A binder that settles on a mixed protein surface has to cover greasy side chains while leaving the charged groups beside them with either a partner or access to water. That was the problem posed by a patch of helix, strand and loop on a TubC N-terminal docking domain-containing protein from Rubrobacteraceae. The structures and binding effects described here were all computed, and none is a laboratory result.

Target sequence: MNAKLLLDDLRGRGVKIETDGERLLVDAPAGVITEDLRDALIKNKTGLLKLLERERRRLEEASMRGLIIRWSEYPTWIKLHDPLTGEWHEVRASECLPGIIRTANRYYRRKDDTA

Starting nanobody (VHH): DVQLVESGGGLVQAGGSLRVSCAASGRTSSLKTMGWFRQAPGKEREFVAAIDFVVDSTYYADSVKGRFTISRDSAKNTVYLQMNSLKPEDTAVYYCAALERWAVDDIYRPEYYDYWGQGTQVTVSS

The two are predicted to dock like this:
Amino acid sequence: MNAKLLLDDLRGRGVKIETDGERLLVDAPAGVITEDLRDALIKNKTGLLKLLERERRRLEEASMRGLIIRWSEYPTWIKLHDPLTGEWHEVRASECLPGIIRTANRYYRRKDDTA
Amino acid sequence: DVQLVESGGGLVQAGGSLRVSCAASGRTSSLKTMGWFRQAPGKEREFVAAIDFVVDSTYYADSVKGRFTISRDSAKNTVYLQMNSLKPEDTAVYYCAALERWAVDDIYRPEYYDYWGQGTQVTVSS
């Protein structure tokens, strides 16, 4: 089982998954978590912990650098503005960690012209 | 804040039955699991049973399987432990515990539970 695919599926269903470094902590709408899903989470626990920790580190690094993360005007691309260099960087969304995508989604307004 | 209050403990002869209850009050809508632990004098607190409100499943320590049943009155945020075929080895203080967050595994570990009751004494005489 690909832990990334499982994580993406769960988030698509409104499941919030976090880690305190040792446990998977899950918050979901009523009825979404079944025993089969619990078993899948247990099987993938190590992979999920690694993905969540990587995502947290990337978001912390972006925050520490002051990066601005937004959707690009080009479909399926993310734009990053590094205030230390003043440069914009564009990357394919398919190459971004989910936390980057979630950050870009938080600031989406159909048309984003801010740096 | 959540408060847990146990009741129903007492003295019973070996082979007998006893039912203990745990009533939760306060911010009870956040609770994901409630369970029972027990502690005999000089021993560590040990897992007895739990009911997981998220997946609607019950879990039992091997030493009590087939003899104890955990159940819930969802309308009252109350959990029951029906204890049958009691043995002197079941003598302990029984503690109710509750979790606010659903953790995928490790419901057996007392250090992961957020709230605890004061305990109710169960004594099984031979």
């Amino acid at each position: 089982m690909n832990a990334k695919l499982l994580l993406d599926d769960l988030r698509g269903r409104g499941v919030k998954i976090e880690t305190d470094g040792e446990r998977l902590l899950v918050d979901a709408p009523a009825g979404v978590i079944t025993e089969d899903l619990r078993d899948a989470l247990i099987k993938n626990k190590t992979g999920l912990l690694k993905l969540l920790e990587r995502e947290r580190r990337r978001l912390e690094e972006a925050s520490m650098r002051g990066l601005i993360i937004r959707w690009s005007e080009y479909p399926t691309w993310i734009k990053l503005h590094d205030p230390l260099t003043g440069e914009w960087h564009e990357v394919r969304a398919s190459e971004c960690l989910p936390g980057i995508i979630r950050t870009a989604n938080r600031y989406y307004r159909r048309k984003d012209d801010t740096a | 804040d959540v408060q847990l209050v146990e009741s129903g403990g007492g003295l019973v002869q070996a082979g007998g039955s006893l039912r203990v209850s745990c009533a939760a009050s306060g911010r009870t809508s956040s609770l994901k699991t409630m369970g029972w632990f027990r502690q005999a004098p000089g021993k560590e607190r040990e897992f007895v049973a739990a009911i997981d409100f998220v997946v609607d499943s019950t879990y039992y320590a091997d030493s009590v399987k087939g003899r104890f049943t955990i159940s819930r009155d969802s309308a009252k945020n109350t959990v029951y432990l029906q204890m049958n075929s009691l043995k002197p080895e079941d003598t302990a203080v029984y503690y109710c515990a509750a979790l606010e967050r659903w953790a995928v595994d490790d419901i057996y570990r007392p250090e992961y539970y957020d709230y605890w009751g004061q305990g109710t004494q169960v004594t099984v005489s031979s």

Residues are numbered sequentially along each chain, without an antibody numbering scheme. Each candidate carried one or more swaps in the binder's CDR loops and was compared with the template, the best design up to that point. The starting nanobody was the first template, and it had no reliable modelled position on the target.

## Candidate 1: position 104

Val104→Ile lengthened a CDR3 side chain whose contacts could not yet be assigned. The swap was expected to hurt binding. The candidate also failed to dock convincingly, leaving no structural explanation.

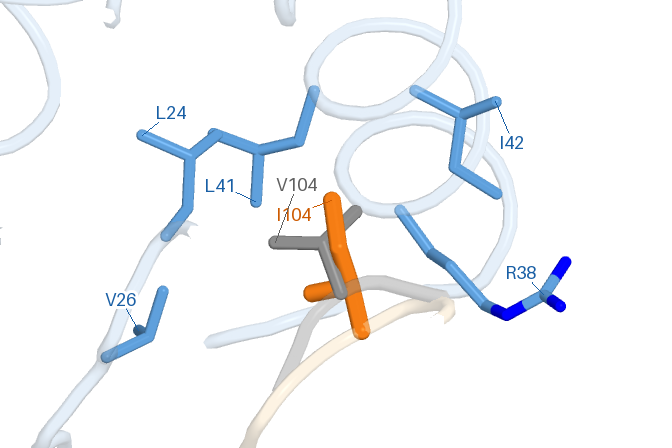
Val104→Ile near target Leu24, Leu41 and Ile42, with the old side chain in gray, the new one in orange and target residues in blue. Here and below, any dashes link polar atoms that lie close in one sampled model; the discussion ignores those that don't recur across predictions.

## Candidate 2: positions 102, 103 and 105

Trp102→Met, Ala103→Trp and Asp105→Tyr redistributed aromatic bulk along CDR3, at positions with no established partners. Together they were expected to hurt. The placement remained uncertain, and no single swap could be blamed.

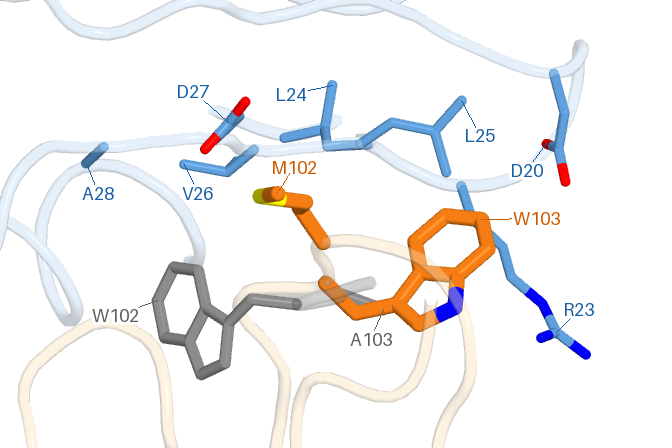
Trp102→Met and Ala103→Trp beside target Arg23, Leu24, Leu25 and Val26.

## Candidate 3: position 102

Trp102→Gln replaced the same unplaced indole ring with a polar amide. This too was expected to hurt, and no dependable binding geometry emerged. Losing a large hydrophobic surface was a possible cause.

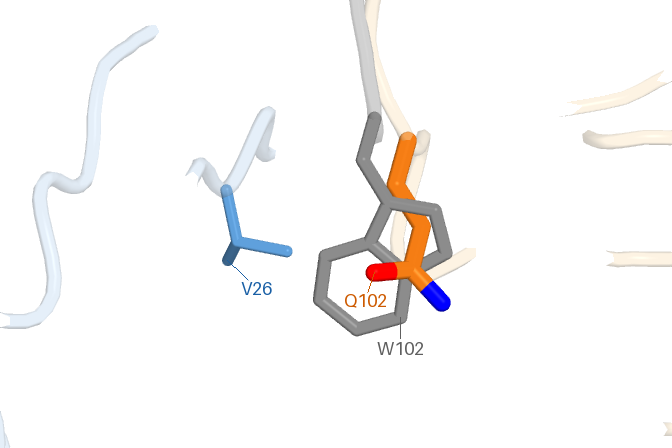
Trp102→Gln near target Val26, with the old binder laid onto the new pose.

## Candidate 4: position 33

Thr33→Val exchanged a hydroxyl for a methyl group in the binder's CDR1, where no contacts had been defined. The swap was expected to help, and this candidate became the template.

The nanobody now had a credible position on the target, yet Val33 made no lasting contact with it. The benefit was presumably indirect, perhaps through better packing beneath the binding loops.

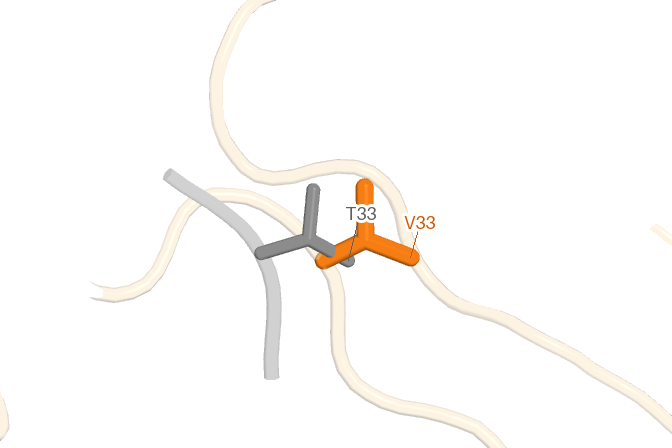
Thr33→Val in the binder, with no target residue near enough to draw.

## Candidate 5: positions 103 and 111

Ala103→Ser and Glu111→Lys were made together in CDR3. The alanine had only grazed target Arg23, Leu24 and Leu25, and the glutamate had no regular partner. The pair was expected to help, and both swaps were carried forward.

Ser103 lay against Arg23 and hydrogen-bonded to the backbone of Leu24, while binder Val104 lost its backbone hydrogen bond to that leucine. Lys111 formed a salt bridge with target Glu22, which the old glutamate would have tended to repel. Either new interaction could have accounted for the gain.

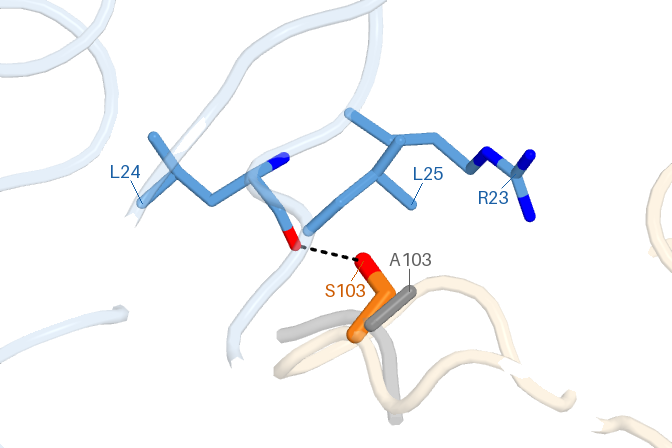
Ala103→Ser beside target Arg23, Leu24 and Leu25.

## Candidate 6: positions 103, 104 and 112

This candidate combined Ser103→Asp, Val104→Glu and Tyr112→Phe. The serine had engaged target Arg23 and Leu24, the valine had rested on Leu41 and Ile42, and the tyrosine had hydrogen-bonded to Glu22 while lying against Arg23. The combination was expected to hurt badly.

No trustworthy docked arrangement remained. The swaps put a charge against hydrophobic helix residues, crowded another beside the target backbone and removed the hydroxyl that reached Glu22. Any of these might have been responsible.

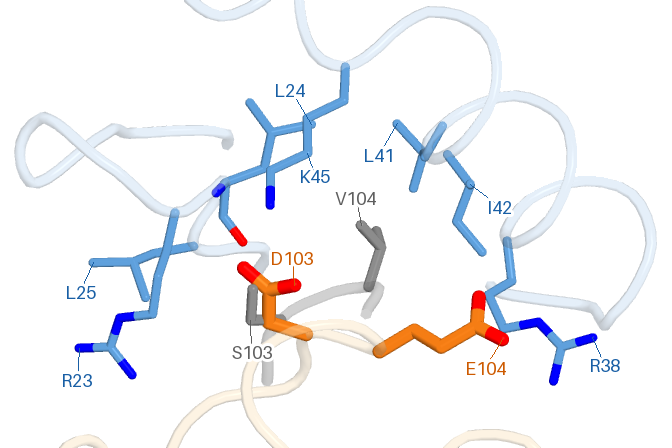
Val104→Glu and Ser103→Asp near target Arg23, Leu24, Leu41 and Ile42, with the variant laid onto the earlier design's pose.

## Candidate 7: position 102

Trp102→Glu altered a residue that packed against target Val26, Ile33, Arg38 and Leu41 and shared a backbone hydrogen bond with Val26. On its own, the swap was expected to hurt severely.

The binder lost its defined placement. Although glutamate could in principle pair with Arg38, it could not cover the surrounding nonpolar groups. A need for the broad indole ring would also fit the earlier results with glutamine and methionine.

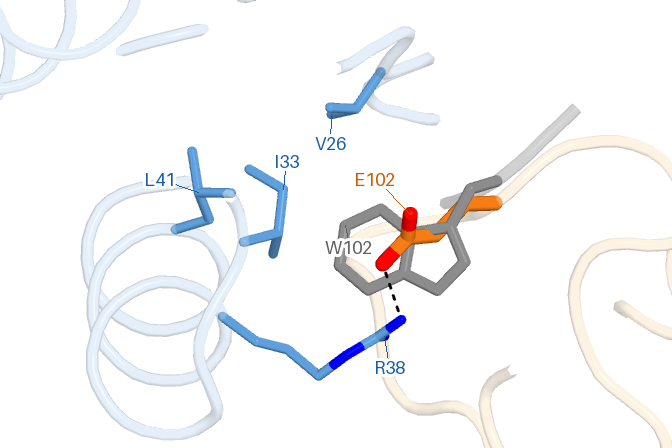
Trp102→Glu among target Val26, Ile33, Arg38 and Leu41.

## Candidate 8: position 112

Tyr112→Glu put an acid in place of the side chain that hydrogen-bonded to target Glu22 and leaned on Arg23. The change was expected to hurt greatly.

The complex could no longer be modelled with confidence. Tyrosine probably suited these oppositely charged neighbours because it offered a hydrogen-bond donor to one and a flat ring to the other. Glutamate offered neither and may have repelled Glu22.

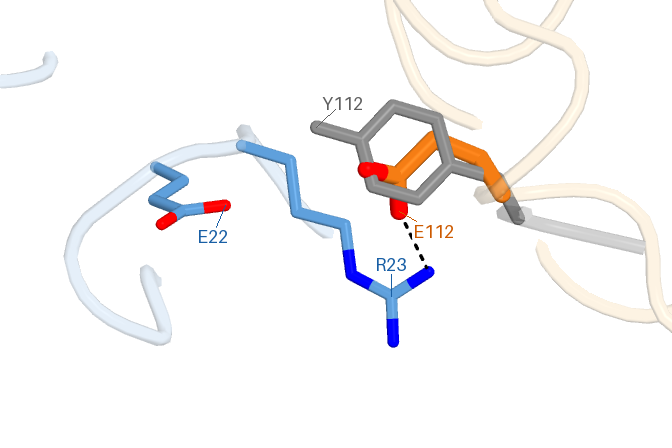
Tyr112→Glu beside target Glu22 and Arg23.

## Candidate 9: position 106

Asp106→Thr neutralized a CDR3 residue that had rested against target Arg23 and formed a salt bridge with Lys45. The swap was expected to help and entered the template.

Thr106 kept the packing on Arg23 but gave up the salt bridge. Binder Ser57 also lost its hydrogen bond to target Glu35, and binder Asp105 its packing on Ile42. These losses did not explain the gain, though threonine's branched side chain may have steadied the loop.

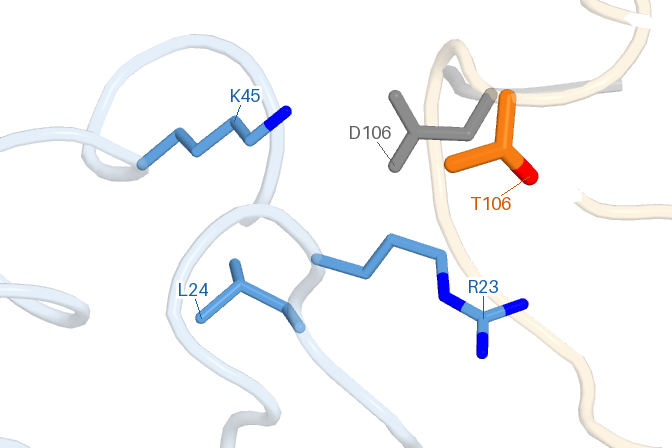
Asp106→Thr near target Arg23, Leu24 and Lys45.

## Candidate 10: positions 55 and 112

Val55→Trp, in CDR2, was paired with Tyr112→Glu. The valine had sat against target Ile33, and the tyrosine had engaged Glu22 and Arg23. Together the swaps were expected to hurt heavily.

The binder's position again became uncertain. Because Tyr112→Glu had done as much by itself, the result said little about tryptophan at position 55.

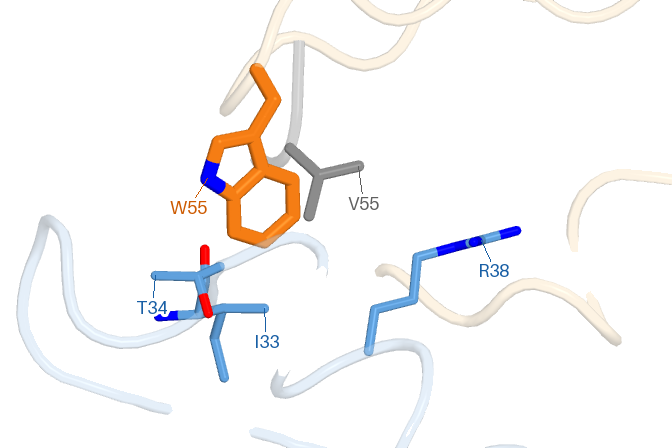
Val55→Trp near target Ile33, Thr34 and Arg38, with the variant laid onto the earlier design's pose.

## Candidate 11: position 30

Ser30→Ile added hydrophobic bulk at a CDR1 position with no persistent target contact. Predicted binding was essentially unchanged, and the template kept its serine. The isoleucine found no partner either, so it apparently had no target surface to bury.

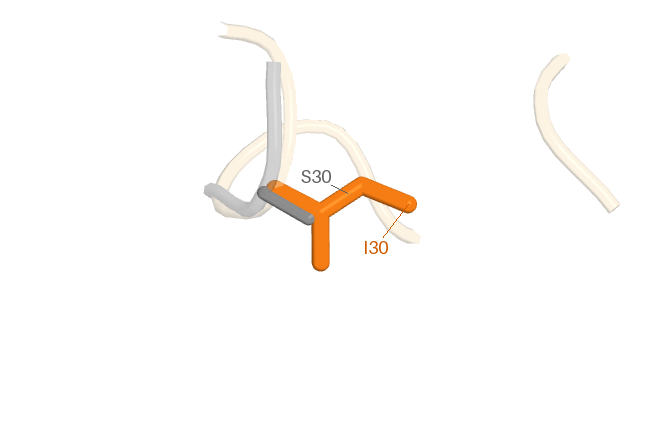
Ser30→Ile, with no target residue close enough to show.

## Candidate 12: positions 55 and 103

Val55→Pro changed the residue resting on target Ile33, and Ser103→Asn the one that met Arg23 and the Leu24 backbone. This pairing was expected to hurt a great deal.

No convincing complex was obtained. Proline may have distorted CDR2, or asparagine may have been too large to reproduce serine's hydrogen bond. The two effects could not be separated.

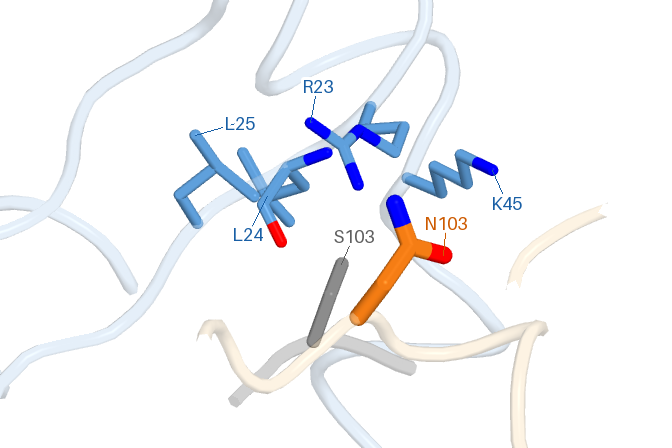
Ser103→Asn near target Arg23, Leu24, Leu25 and Lys45.

## Candidate 13: positions 99, 100 and 107

Leu99→Ile, Glu100→Lys and Ile107→Glu were introduced together in CDR3. The leucine had brushed target Arg23, and the other two residues had no consistent contacts. The set was expected to help, so all three swaps joined the template.

Ile99 and Lys100 stayed clear of the target, while Glu107 just reached Arg38. Binder Ser57 regained its hydrogen bond to target Glu35, but binder Asp105 lost its packing and salt bridge with Lys45. A better loop shape or charge distribution was plausible, although the contacts did not single out a cause.

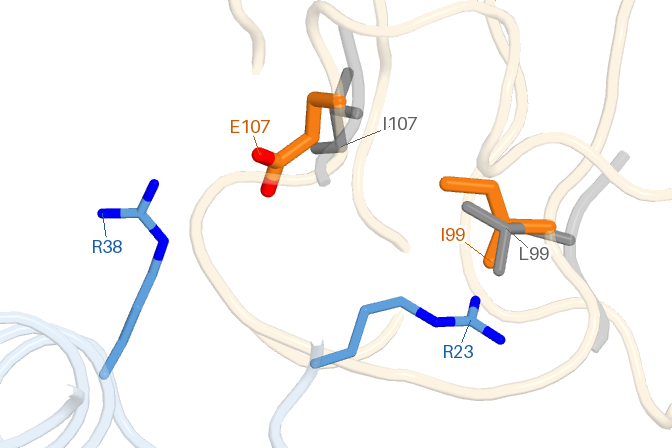
Ile107→Glu and Leu99→Ile with target Arg23 and Arg38.

## Candidate 14: position 103

Ser103→Phe placed an aromatic ring where the serine had packed on target Arg23 and hydrogen-bonded to the Leu24 backbone. The swap was expected to hurt substantially.

Phe103 lay against Arg23 and Leu25, and binder Val104 gained packing and a backbone hydrogen bond with Leu24. However, the serine's hydrogen bond was gone, binder Arg101 lost its salt bridge with target Glu18, and Trp102 came away from Leu41. The ring seemed to win local contact by displacing the rest of the loop.

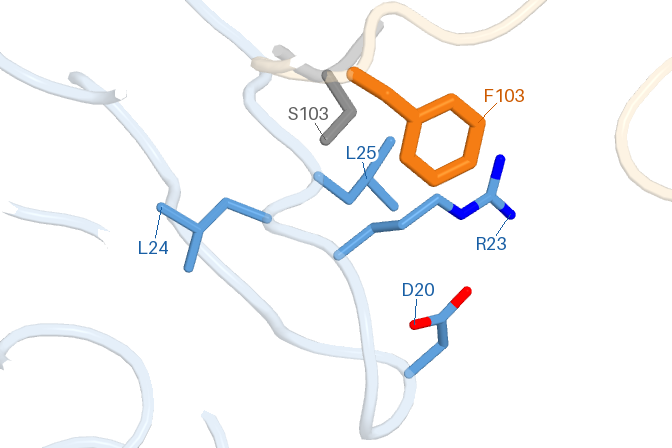
Ser103→Phe beside target Asp20, Arg23, Leu24 and Leu25.

## Candidate 15: positions 30, 31 and 109

Ser30→Ile and Leu31→Ile in CDR1 were combined with Arg109→Ile in CDR3. None of the original residues had held a contact with the target. The swaps were expected neither to help nor to hurt appreciably, and they were not kept.

The isoleucines also remained out of contact, which probably explained their small effect. Binder Ser57 lost its hydrogen bond to target Glu35 at no evident cost.

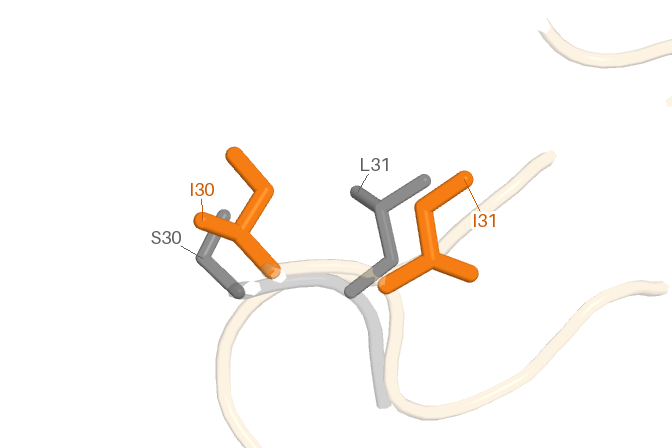
Ser30→Ile and Leu31→Ile, with no target residue within drawing range.

## Candidate 16: positions 57, 103 and 105

Ser57→Leu, Ser103→Tyr and Asp105→Ile enlarged three interface residues. Ser57 had hydrogen-bonded to target Glu35, Ser103 had engaged Arg23 and Leu24, and Asp105 had rested on Ile42. Collectively they were expected to hurt by a wide margin.

Leu57 only skimmed Glu35 and Arg38, as did Ile105 with Ile42 and Lys45. Tyr103 hydrogen-bonded to Arg23 and packed against it and Leu25. As with phenylalanine, binder Val104 gained packing and a backbone bond with Leu24 while Trp102 left Leu41, and here Thr106 also left Arg23. The resemblance suggested that bulk at position 103 was again a problem, though the other swaps may have contributed.

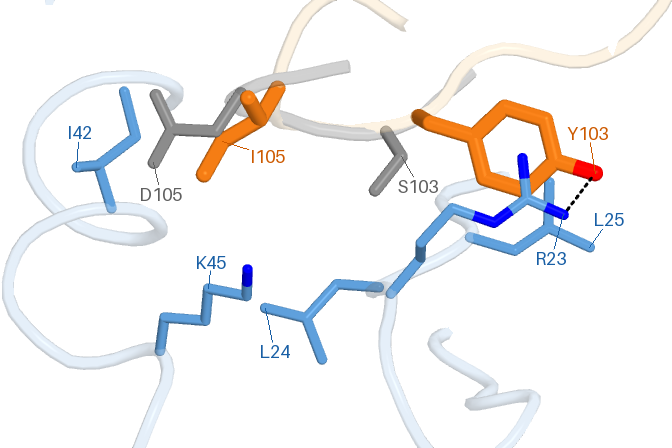
Ser103→Tyr and Asp105→Ile near target Arg23, Leu24, Leu25, Ile42 and Lys45.

## The resulting design

Candidate 13 was the best design overall. It carried Thr33→Val, Leu99→Ile, Glu100→Lys, Ala103→Ser, Asp106→Thr, Ile107→Glu and Glu111→Lys. Its predicted binding was far better than that of the starting nanobody, although confidence in the modelled interface was only moderate.

Final sequence: DVQLVESGGGLVQAGGSLRVSCAASGRTSSLKVMGWFRQAPGKEREFVAAIDFVVDSTYYADSVKGRFTISRDSAKNTVYLQMNSLKPEDTAVYYCAAIKRWSVDTEYRPKYYDYWGQGTQVTVSS

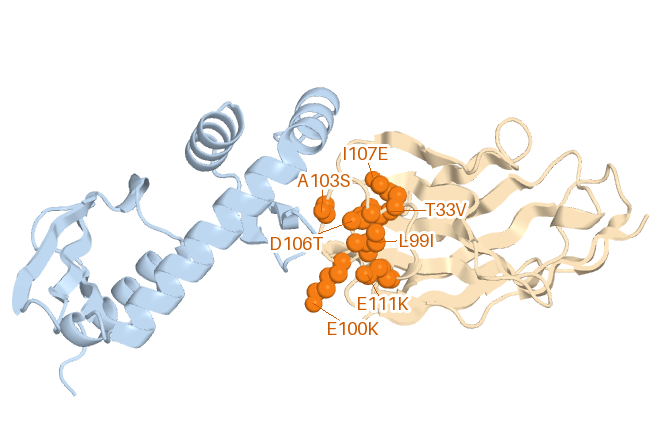
The whole final complex, with the target in pale blue, the binder in pale orange and side chains that differ from the start as orange spheres.

The predictions favored an interface centred on CDR3, with a large aromatic, Trp102, covering target Val26, Ile33, Arg38 and Leu41, and a compact hydrophobe, Val104, on Leu41 and Ile42. Between them, the small hydroxyl-bearing Ser103 suited the Leu24 backbone. Target Glu22 and Arg23 were well served by the hydroxyl and ring of binder Tyr112, with a positive Lys111 beside the former and a neutral Thr106 against the latter. Binder Arg101 paired with Glu18 and packed on Leu25, while Asp105 rested on Ile42.

In CDR2, Val54 and Val55 covered target Ile33, and the polar Ser57 and Tyr59 hydrogen-bonded to Glu35 and Arg38 respectively, though none was tested alone. Away from the target, valine was preferred to threonine at binder position 33.

The models argued against acids at binder positions 102 and 112, aromatic bulk at 103 and, less firmly, larger or charged residues at 104. They did not require a salt bridge to target Lys45, and they gave no reward for added hydrophobic bulk at positions that did not reach the target.